The site on this NIPSNAP protein from Paenibacillus posed a problem of mixed chemistry. Its helices and loops set acidic and basic side chains beside leucines, alanines and tryptophans, so a binder had to cover greasy surface without stranding polar groups.

Target sequence: MGIVFAEYRIDAASRTDYLTWAAVLKQEHARLEVYEGTEQPNLFVEIWSGLSDEEYAALKTARIGGGGGEASDGPADGRLDGWRTMERWVVGGRGKIHMWQFKPIEAEKA

Starting nanobody (VHH) sequence: QVQLVESGGGLVQVGGSLRLSCVVSGSTTGLADIGWYRQAPGKRREMVADITLGILPKYAGSVKGRFTISRDNAKKTSYLQMNNVKPEDTGVYYCRLRTRGDYWGQGTQVTVSS

Predicted structure:
Amino acid sequence: MGIVFAEYRIDAASRTDYLTWAAVLKQEHARLEVYEGTEQPNLFVEIWSGLSDEEYAALKTARIGGGGGEASDGPADGRLDGWRTMERWVVGGRGKIHMWQFKPIEAEKA
Amino acid sequence: QVQLVESGGGLVQVGGSLRLSCVVSGSTTGLADIGWYRQAPGKRREMVADITLGILPKYAGSVKGRFTISRDNAKKTSYLQMNNVKPEDTGVYYCRLRTRGDYWGQGTQVTVSS
């Protein structure tokens, strides 16, 4: 089963707000684990397990989508469970949230 | 400690509408993975409508276009709007919240009469 990987750096002044948000997020989503760099403070990685392709596409759109480059992220953004809330804490903004889906490497066919 | 209580069930005529509610208490999370299931007499419990990641609604084919799932995180409440109901919609409706735990309500009966 594959994973979805998300990586970003949190501004040092926002660390406490981010960790509070992430703690709730981890409780809310059993498929999510979050890690911090052991030698890179405030560099965080999210690992999502078991998301479908449709779920990945939806999550990516909500987090960094660009899905239309909409300037109107207001009320709609609020309805996405605050997925855009954390971008204000990200060094470089949502454009520096790097998100990709990965699949297990497969053995060569016999 | 986490409790889900459904309400709004009852008798409804074919072609009518009904709105079910599920109030969640005892949880500190939002309702990111909240859904509605139903069990008709003699049948397995089946998914009716589901929201995952707080953003992606999904519907069983038999209710698509007629039912709408929604939620209000501030009230910790999920809704199932049932329109144009059919006899096949008769059953007990349960809400389900998935977090690190897996929680179910006690169910509310919906009976569609002609």
């Amino acid at each position: 089963m594959g994973i979805v990987f998300a990586e970003y750096r949190i501004d040092a002044a926002s660390r406490t707000d981010y960790l509070t948000w992430a703690a709730v997020l981890k409780q809310e989503h059993a498929r999510l684990e979050v890690y911090e760099g052991t030698e890179q403070p405030n560099l965080f990685v999210e690992i999502w397990s078991g998301l479908s392709d449709e779920e990945y596409a939806a999550l990516k759109t909500a987090r960094i989508g660009g899905g239309g480059g909409e300037a109107s992220d207001g009320p709609a953004d609020g309805r996405l469970d605050g997925w855009r809330t954390m971008e204000r804490w990200v060094v470089g903004g949502r454009g520096k949230i790097h998100m990709w889906q990965f699949k297990p490497i497969e053995a060569e066919k016999a | 400690q986490v409790q889900l209580v459904e309400s709004g069930g009852g008798l409804v005529q074919v072609g009518g509408s009904l709105r079910l509610s599920c109030v969640v208490s005892g949880s500190t999370t939002g309702l990111a993975d909240i859904g509605w299931y139903r069990q008709a007499p003699g049948k397995r419990r089946e998914m009716v409508a589901d929201i995952t990641l707080g953003i992606l609604p999904k519907y069983a084919g038999s209710v698509k276009g007629r039912f709408t799932i929604s939620r209000d995180n501030a009230k910790k409440t999920s809704y199932l709007q049932m329109n144009n109901v059919k006899p096949e919609d008769t059953g007990v409706y349960y809400c389900r919240l998935r977090t690190r735990g897996d929680y179910w309500g006690q169910g509310t009966q919906v009976t569609v009469s002609s």

All structures and binding outcomes here are predictions from modelled interfaces, not measurements. Numbering runs sequentially along each chain, not by an antibody scheme. Edits are always in the nanobody, and the starting design was the first lead.

## Round 1: L53→Y

L53 in CDR2 lay against target W48 and E55, with its backbone hydrogen-bonded to target W83. Tyrosine there made a likely much poorer binder than the current lead. No reliable pose emerged, perhaps because a bulky ring tipped with a hydroxyl did not suit this partly nonpolar spot.

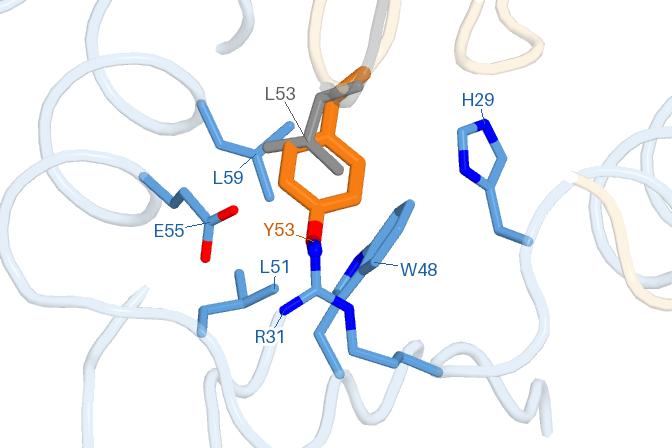
L53→Y near target W48, L51 and E55, with the old side chain gray, the new one orange and target residues blue. These views use one predicted model apiece and draw its polar contacts as dashes; the text follows the consensus of the predictions, so the two can differ.

## Round 2: L31→T and R100→H

L31 in CDR1 grazed target E28. R100 in CDR3 hydrogen-bonded to the target backbone at K26, Q27, A30 and L32, and formed a salt bridge with target E33. The variant was predicted to bind less tightly than the current lead. The pose shifted, T31 found no stable contact, and H100 reached only target Q27 and A30. Neither edit could be blamed alone.

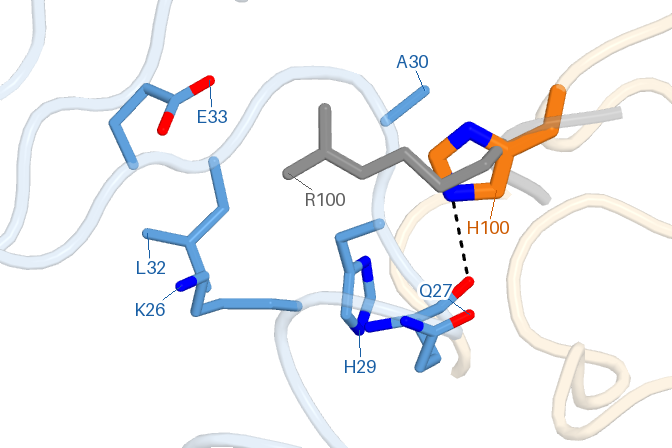
R100→H near target K26, Q27, A30 and E33.

## Round 3: T29→F and R100→H

T29 in CDR1 rested on target Q27 and E28, while R100 held the target backbone and E33. Predicted binding strength grew, and this pair became the current lead. H100 bonded to the backbone of target K26 and packed against Q27 and A30. F29 hardly met the target, but neighbouring T28 gained contacts with target V24 and E28. Phenylalanine may have reshaped CDR1, though its effect was not isolated.

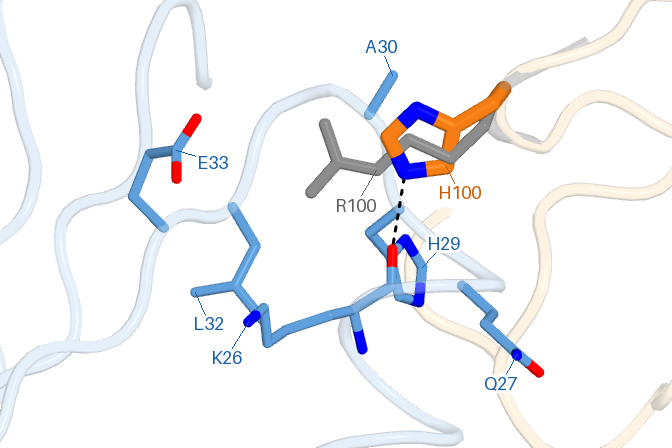
R100→H near target K26, Q27, A30 and L32.

## Round 4: A32→R

A32 in CDR1 sat against target E28. With arginine, predicted affinity sank far below the current lead. The model found no dependable pose. Despite the nearby acid, there was probably too little room for so long a side chain.

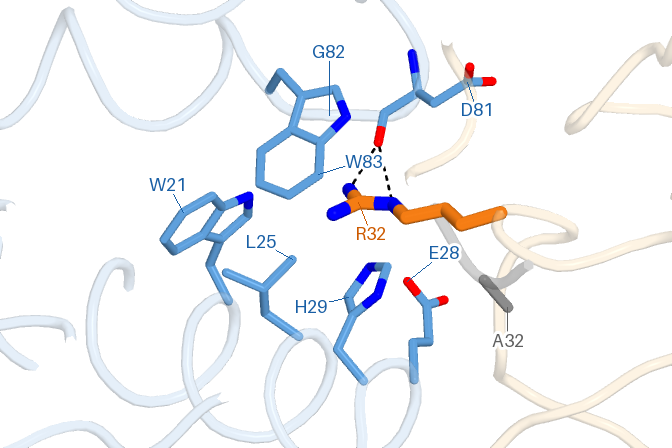
A32→R near target L25, E28, H29 and W83.

## Round 5: F29→K

F29 only brushed target E28. The lysine variant was likely a far poorer binder than the current lead. K29 skimmed target Q27, and the binder's T28 lost its hold on target V24 and E28. This suggested that phenylalanine supported the loop in a way a flexible, charged chain could not.

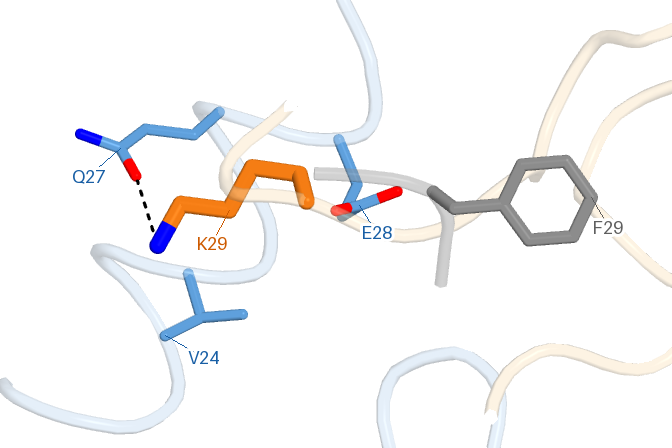
F29→K near target V24, Q27 and E28, with the old binder laid onto the new pose.

## Round 6: L53→K

In the current lead, L53 packed against target W48, L51 and E55 and kept its backbone bond to W83. The lysine variant was predicted to bind far less tightly. It had no credible pose, plausibly because burying a charge cost more than pairing with target E55 could repay.

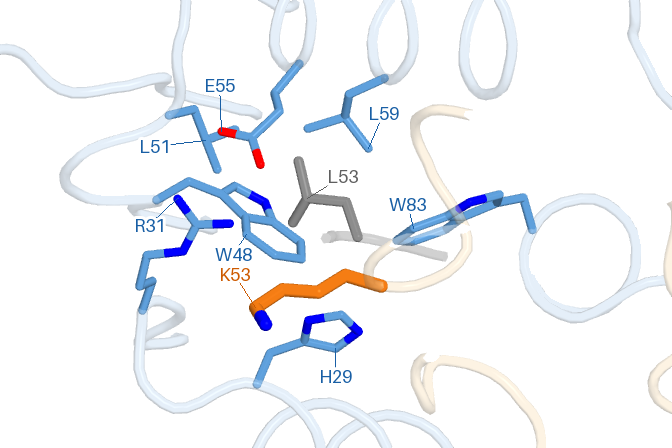
L53→K near target W48, L51, E55 and W83.

## Round 7: T28→L and F29→L

T28 touched target V24 and hydrogen-bonded to E28, which F29 barely reached. Modelled binding strength shrank relative to the current lead. L29 nestled against target W21, V24, L25 and E28, but L28 only grazed V24. The new packing apparently did not make up for the loosened neighbour or the lost ring.

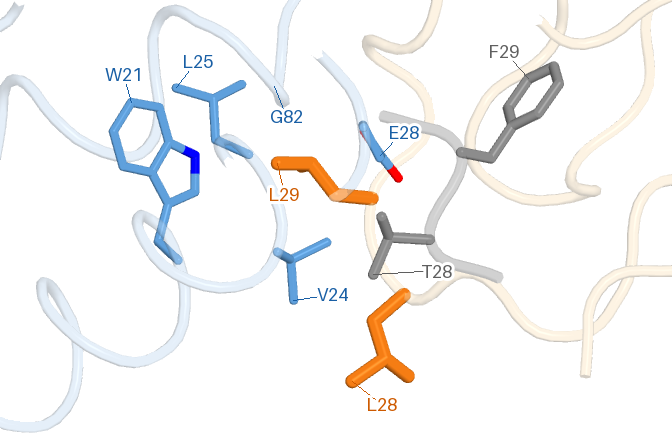
T28→L and F29→L near target W21, V24, L25 and E28, with the old binder laid onto the new pose.

## Round 8: L56→A

L56 in CDR2 covered target E54, E55 and A58. With alanine, predicted affinity fell far below the current lead. A56 made only glancing contact with target A58, and the binder's T52 lost its bond to target E55. A methyl group was probably too short to cover this helix face.

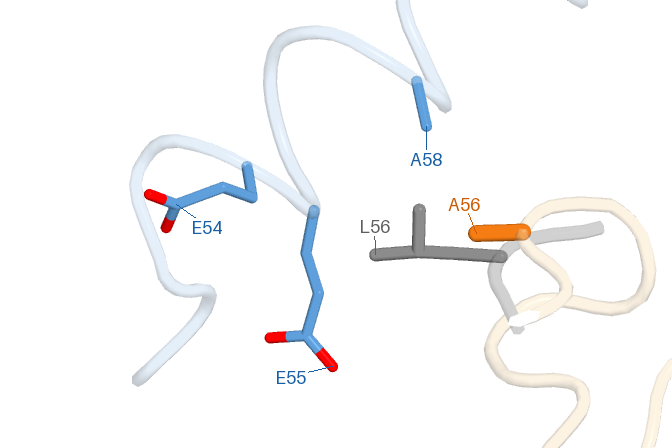
L56→A near target E54, E55 and A58.

## Round 9: L53→Q and R98→K

L53 lay against target W48, L51 and E55, while R98 in CDR3 barely met target E28. The pair made a likely much poorer binder than the current lead. No trustworthy pose was found. A polar amide at 53 was the likelier cause, though the edits were not separated.

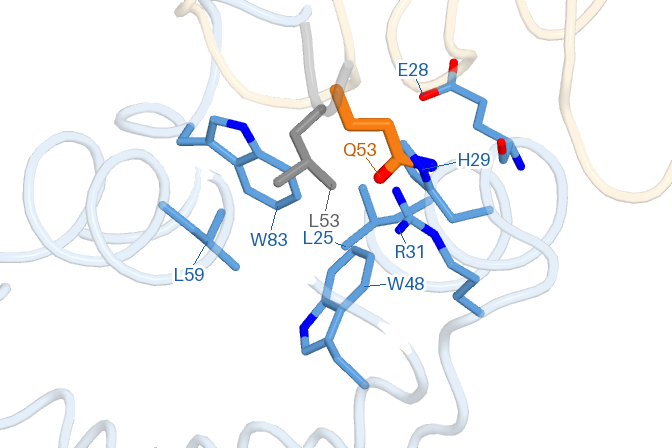
L53→Q near target H29, W48, L59 and W83, with the variant laid onto the earlier design's pose.

## Round 10: D33→N and L53→N

D33 in CDR1 formed a salt bridge with target R31, and L53 packed beside target W48. The variant was predicted to bind far less tightly than the current lead. It gave no reliable pose. The edits removed both a charge pair and a nonpolar contact, and either loss could have mattered.

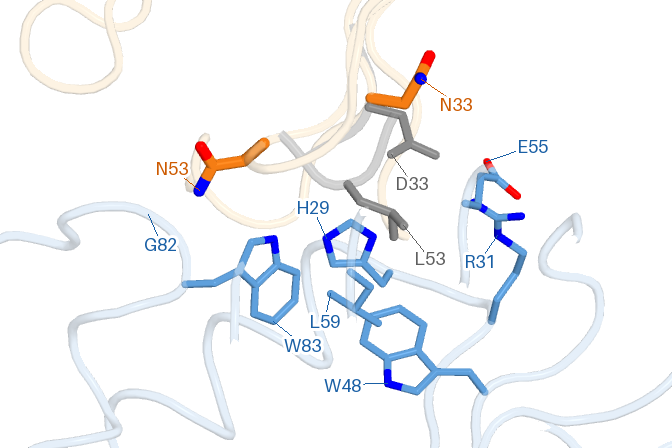
L53→N and D33→N near target R31, W48 and E55, with the variant laid onto the earlier design's pose.

## Round 11: D33→G and I55→V

D33 paired with target R31, and I55 in CDR2 leaned on target A58 and W83. Computed binding strength dropped far below the current lead. Again no pose was convincing. Glycine may have loosened CDR1, or valine may have left a gap.

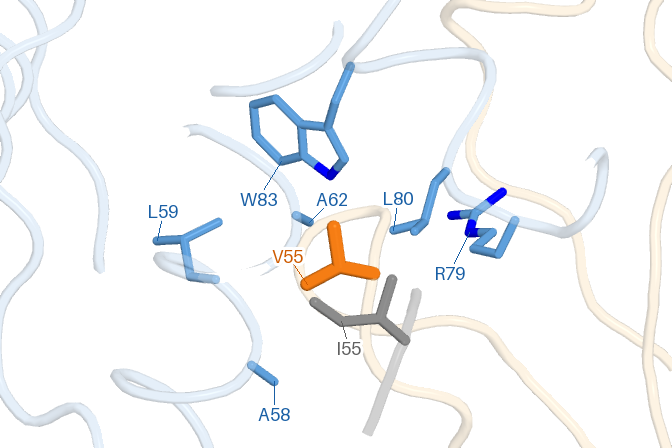
I55→V near target A58, L59, A62 and W83.

## Round 12: L53→M and I55→L

L53 contacted target W48, L51 and E55, and I55 contacted target A58 and W83. Predicted affinity sank well below the current lead, a large loss. M53 traded target W48 and L51 for H29, L59 and W83, while L55 added target L59 and A62. The binder's D33 lost its salt bridge, and L56 left target A58. Both replacements were nonpolar, so shape probably mattered too.

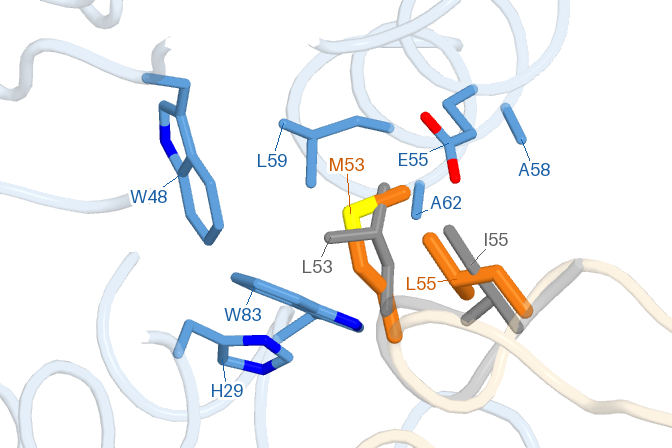
L53→M and I55→L near target W48, A58, L59 and W83.

## Round 13: T52→I

T52 in CDR2 hydrogen-bonded to target E55. The isoleucine variant was likely on par with the current lead and was not kept. I52 packed against target E55, and the binder's K58 gained a salt bridge to target E54 as D33 lost its own to target R31. These exchanges seemed to cancel.

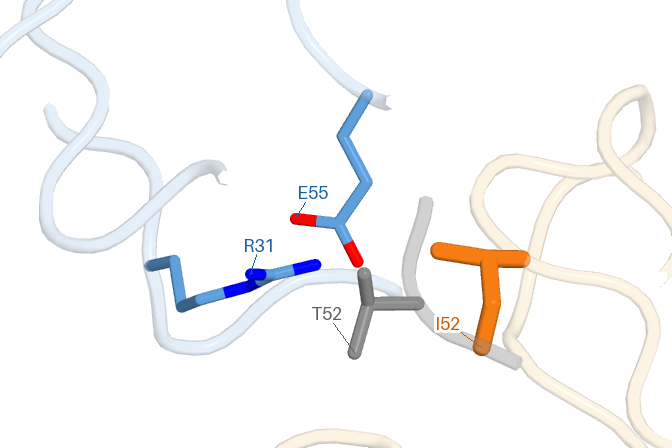
T52→I near target R31 and E55.

## Round 14: L31→T

In the current lead, L31 packed against target L25, G82 and W83, with backbone bonds to target E28 and H29. The threonine variant was predicted to bind more tightly and took over the lead. T31 kept those contacts and added side-chain hydrogen bonds to target E28 and H29, while F29 gained a backbone bond to E28. A hydroxyl beside a methyl seemed to suit this half-polar spot. In round 2, without F29 and in a shifted pose, the same threonine had found no steady partner.

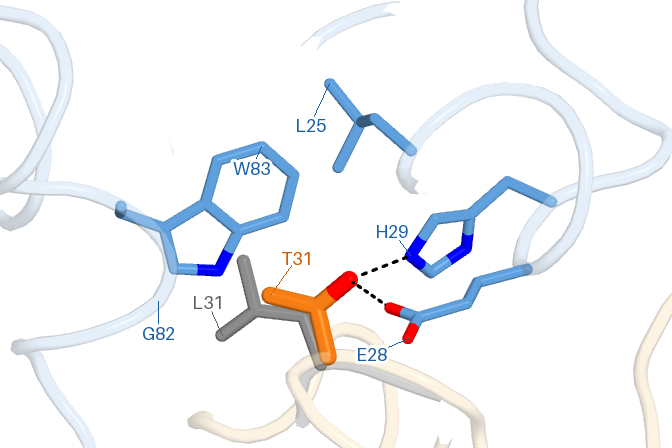
L31→T near target L25, E28, H29 and W83.

## Round 15: P57→L

P57 in CDR2 just reached target R79. With leucine, predicted binding strength held level, so the current lead stayed. L57 packed against target R79 and the binder's K58 paired with target E54, but these contacts, probably at the exposed rim, brought no evident benefit.

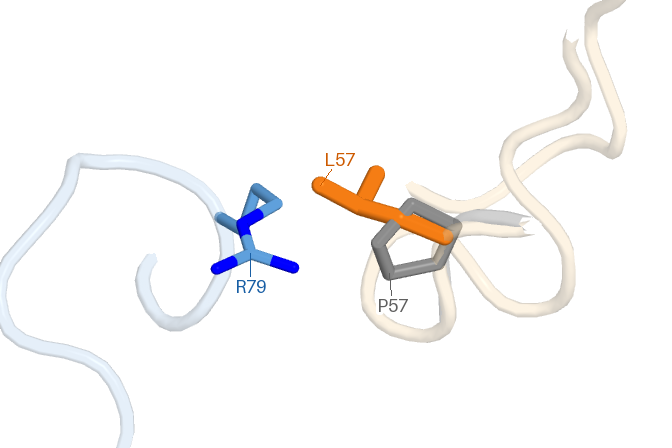
P57→L near target R79.

## Round 16: L56→I

L56 lay across target E54, E55 and A58. With isoleucine, predicted affinity slipped below the current lead. I56 touched the same residues, and although T52 lost its bond to target E55, the binder's L53 and I55 gained contacts. The contacts did not readily explain the loss.

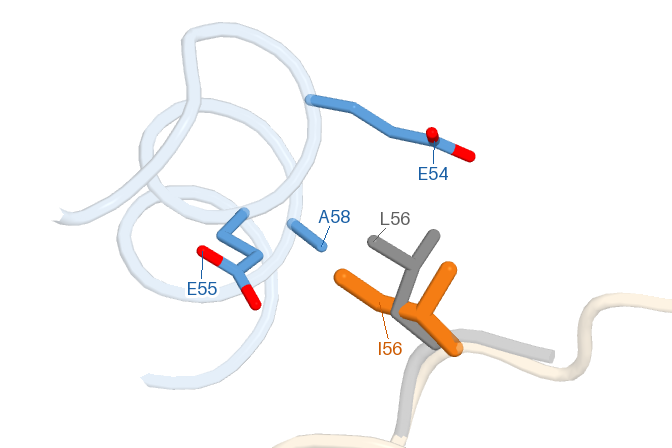
L56→I near target E54, E55 and A58.

## Round 17: L53→F

L53 still sat against target W48, L51 and E55. Phenylalanine made a likely poorer binder than the current lead. F53 kept those contacts and also reached target H29, L59 and W83, but the binder's D33 and T52 lost their polar links. The ring matched the local chemistry yet probably crowded its neighbours.

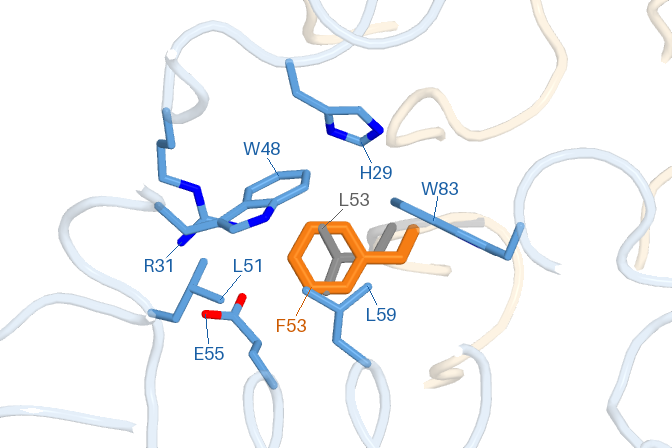
L53→F near target H29, W48, L59 and W83.

## Round 18: T28→P and T52→I

T28 touched target V24 and hydrogen-bonded to E28, and T52 bonded to target E55. The variant was predicted to bind more tightly and became the current lead. P28 packed against target V24, Q27 and E28, and I52 against target E55. The binder's L53, I55 and K58 gained contacts with target W83, A62 and E54, respectively. Since T52→I had been neutral on an earlier lead, proline may have helped by stiffening CDR1, but it was not tested alone.

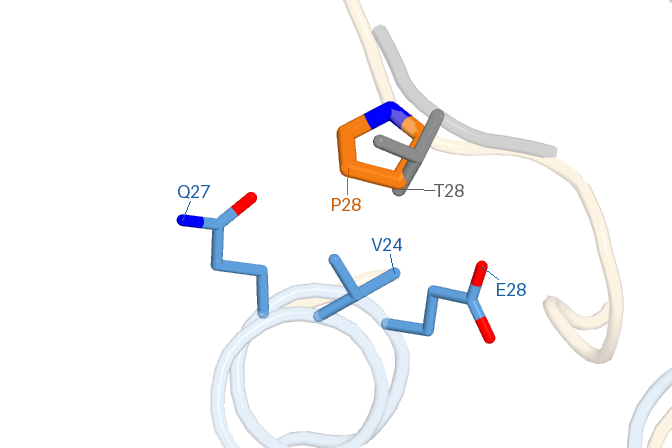
T28→P near target V24, Q27 and E28.

## Round 19: P28→I

P28 rested on target V24, Q27 and E28. With isoleucine, predicted binding strength shrank sharply relative to the current lead. I28 retained only target E28, suggesting that proline's compact ring and constrained backbone mattered more than greasiness.

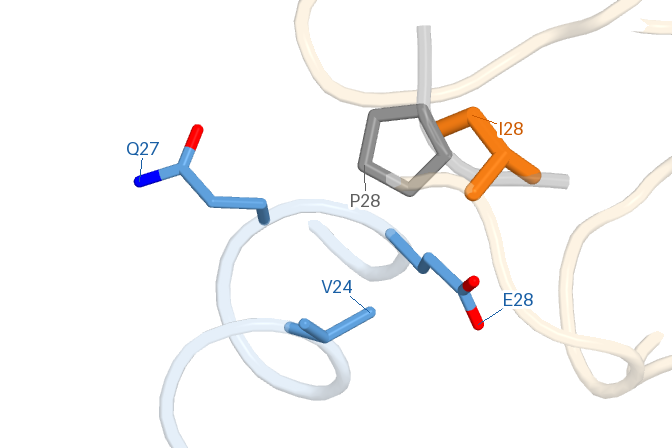
P28→I near target V24, Q27 and E28.

## What the predictions favor

The best design overall came from round 18 and carried T28→P, T29→F, L31→T, T52→I and R100→H. It was predicted to bind far better than the start, with a confidently modelled interface.

Final sequence: QVQLVESGGGLVQVGGSLRLSCVVSGSPFGTADIGWYRQAPGKRREMVADIILGILPKYAGSVKGRFTISRDNAKKTSYLQMNNVKPEDTGVYYCRLRTHGDYWGQGTQVTVSS

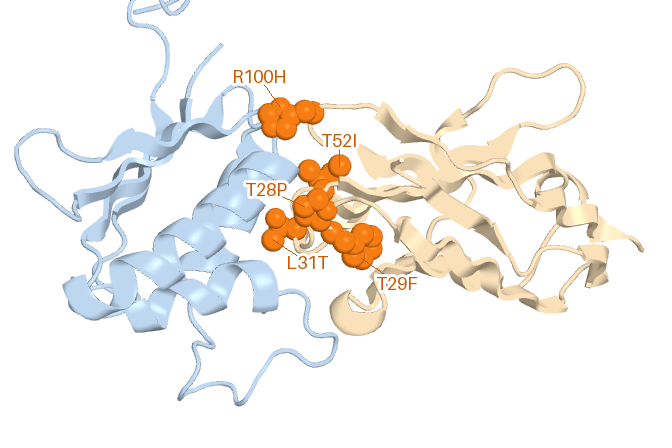
The whole final complex, with the target pale blue, the binder pale orange and side chains that differ from the start as orange spheres.

The predictions favored a CDR1 fitted closely around target E28 and H29. That meant proline at binder position 28, phenylalanine at 29, a small alanine at 32, and threonine at 31 to combine packing with hydrogen bonds. In CDR3, histidine at 100 sufficed to hold the target backbone at K26.

In CDR2, they favored precisely shaped aliphatic side chains against target W48, W83 and the helix from E54 to A62. Leucine outdid every alternative tried at binder positions 53 and 56. I55 and CDR1's D33 were changed only in pairs that fared badly, so keeping them was the cautious choice. Position 52 accepted threonine or isoleucine, and 57 proline or leucine.

The edits to avoid were positive charges at binder positions 29, 32 and 53, polar or aromatic groups at 53, large aliphatic chains at 28, and shortening at 56. Extra contacts alone were a poor guide to predicted affinity.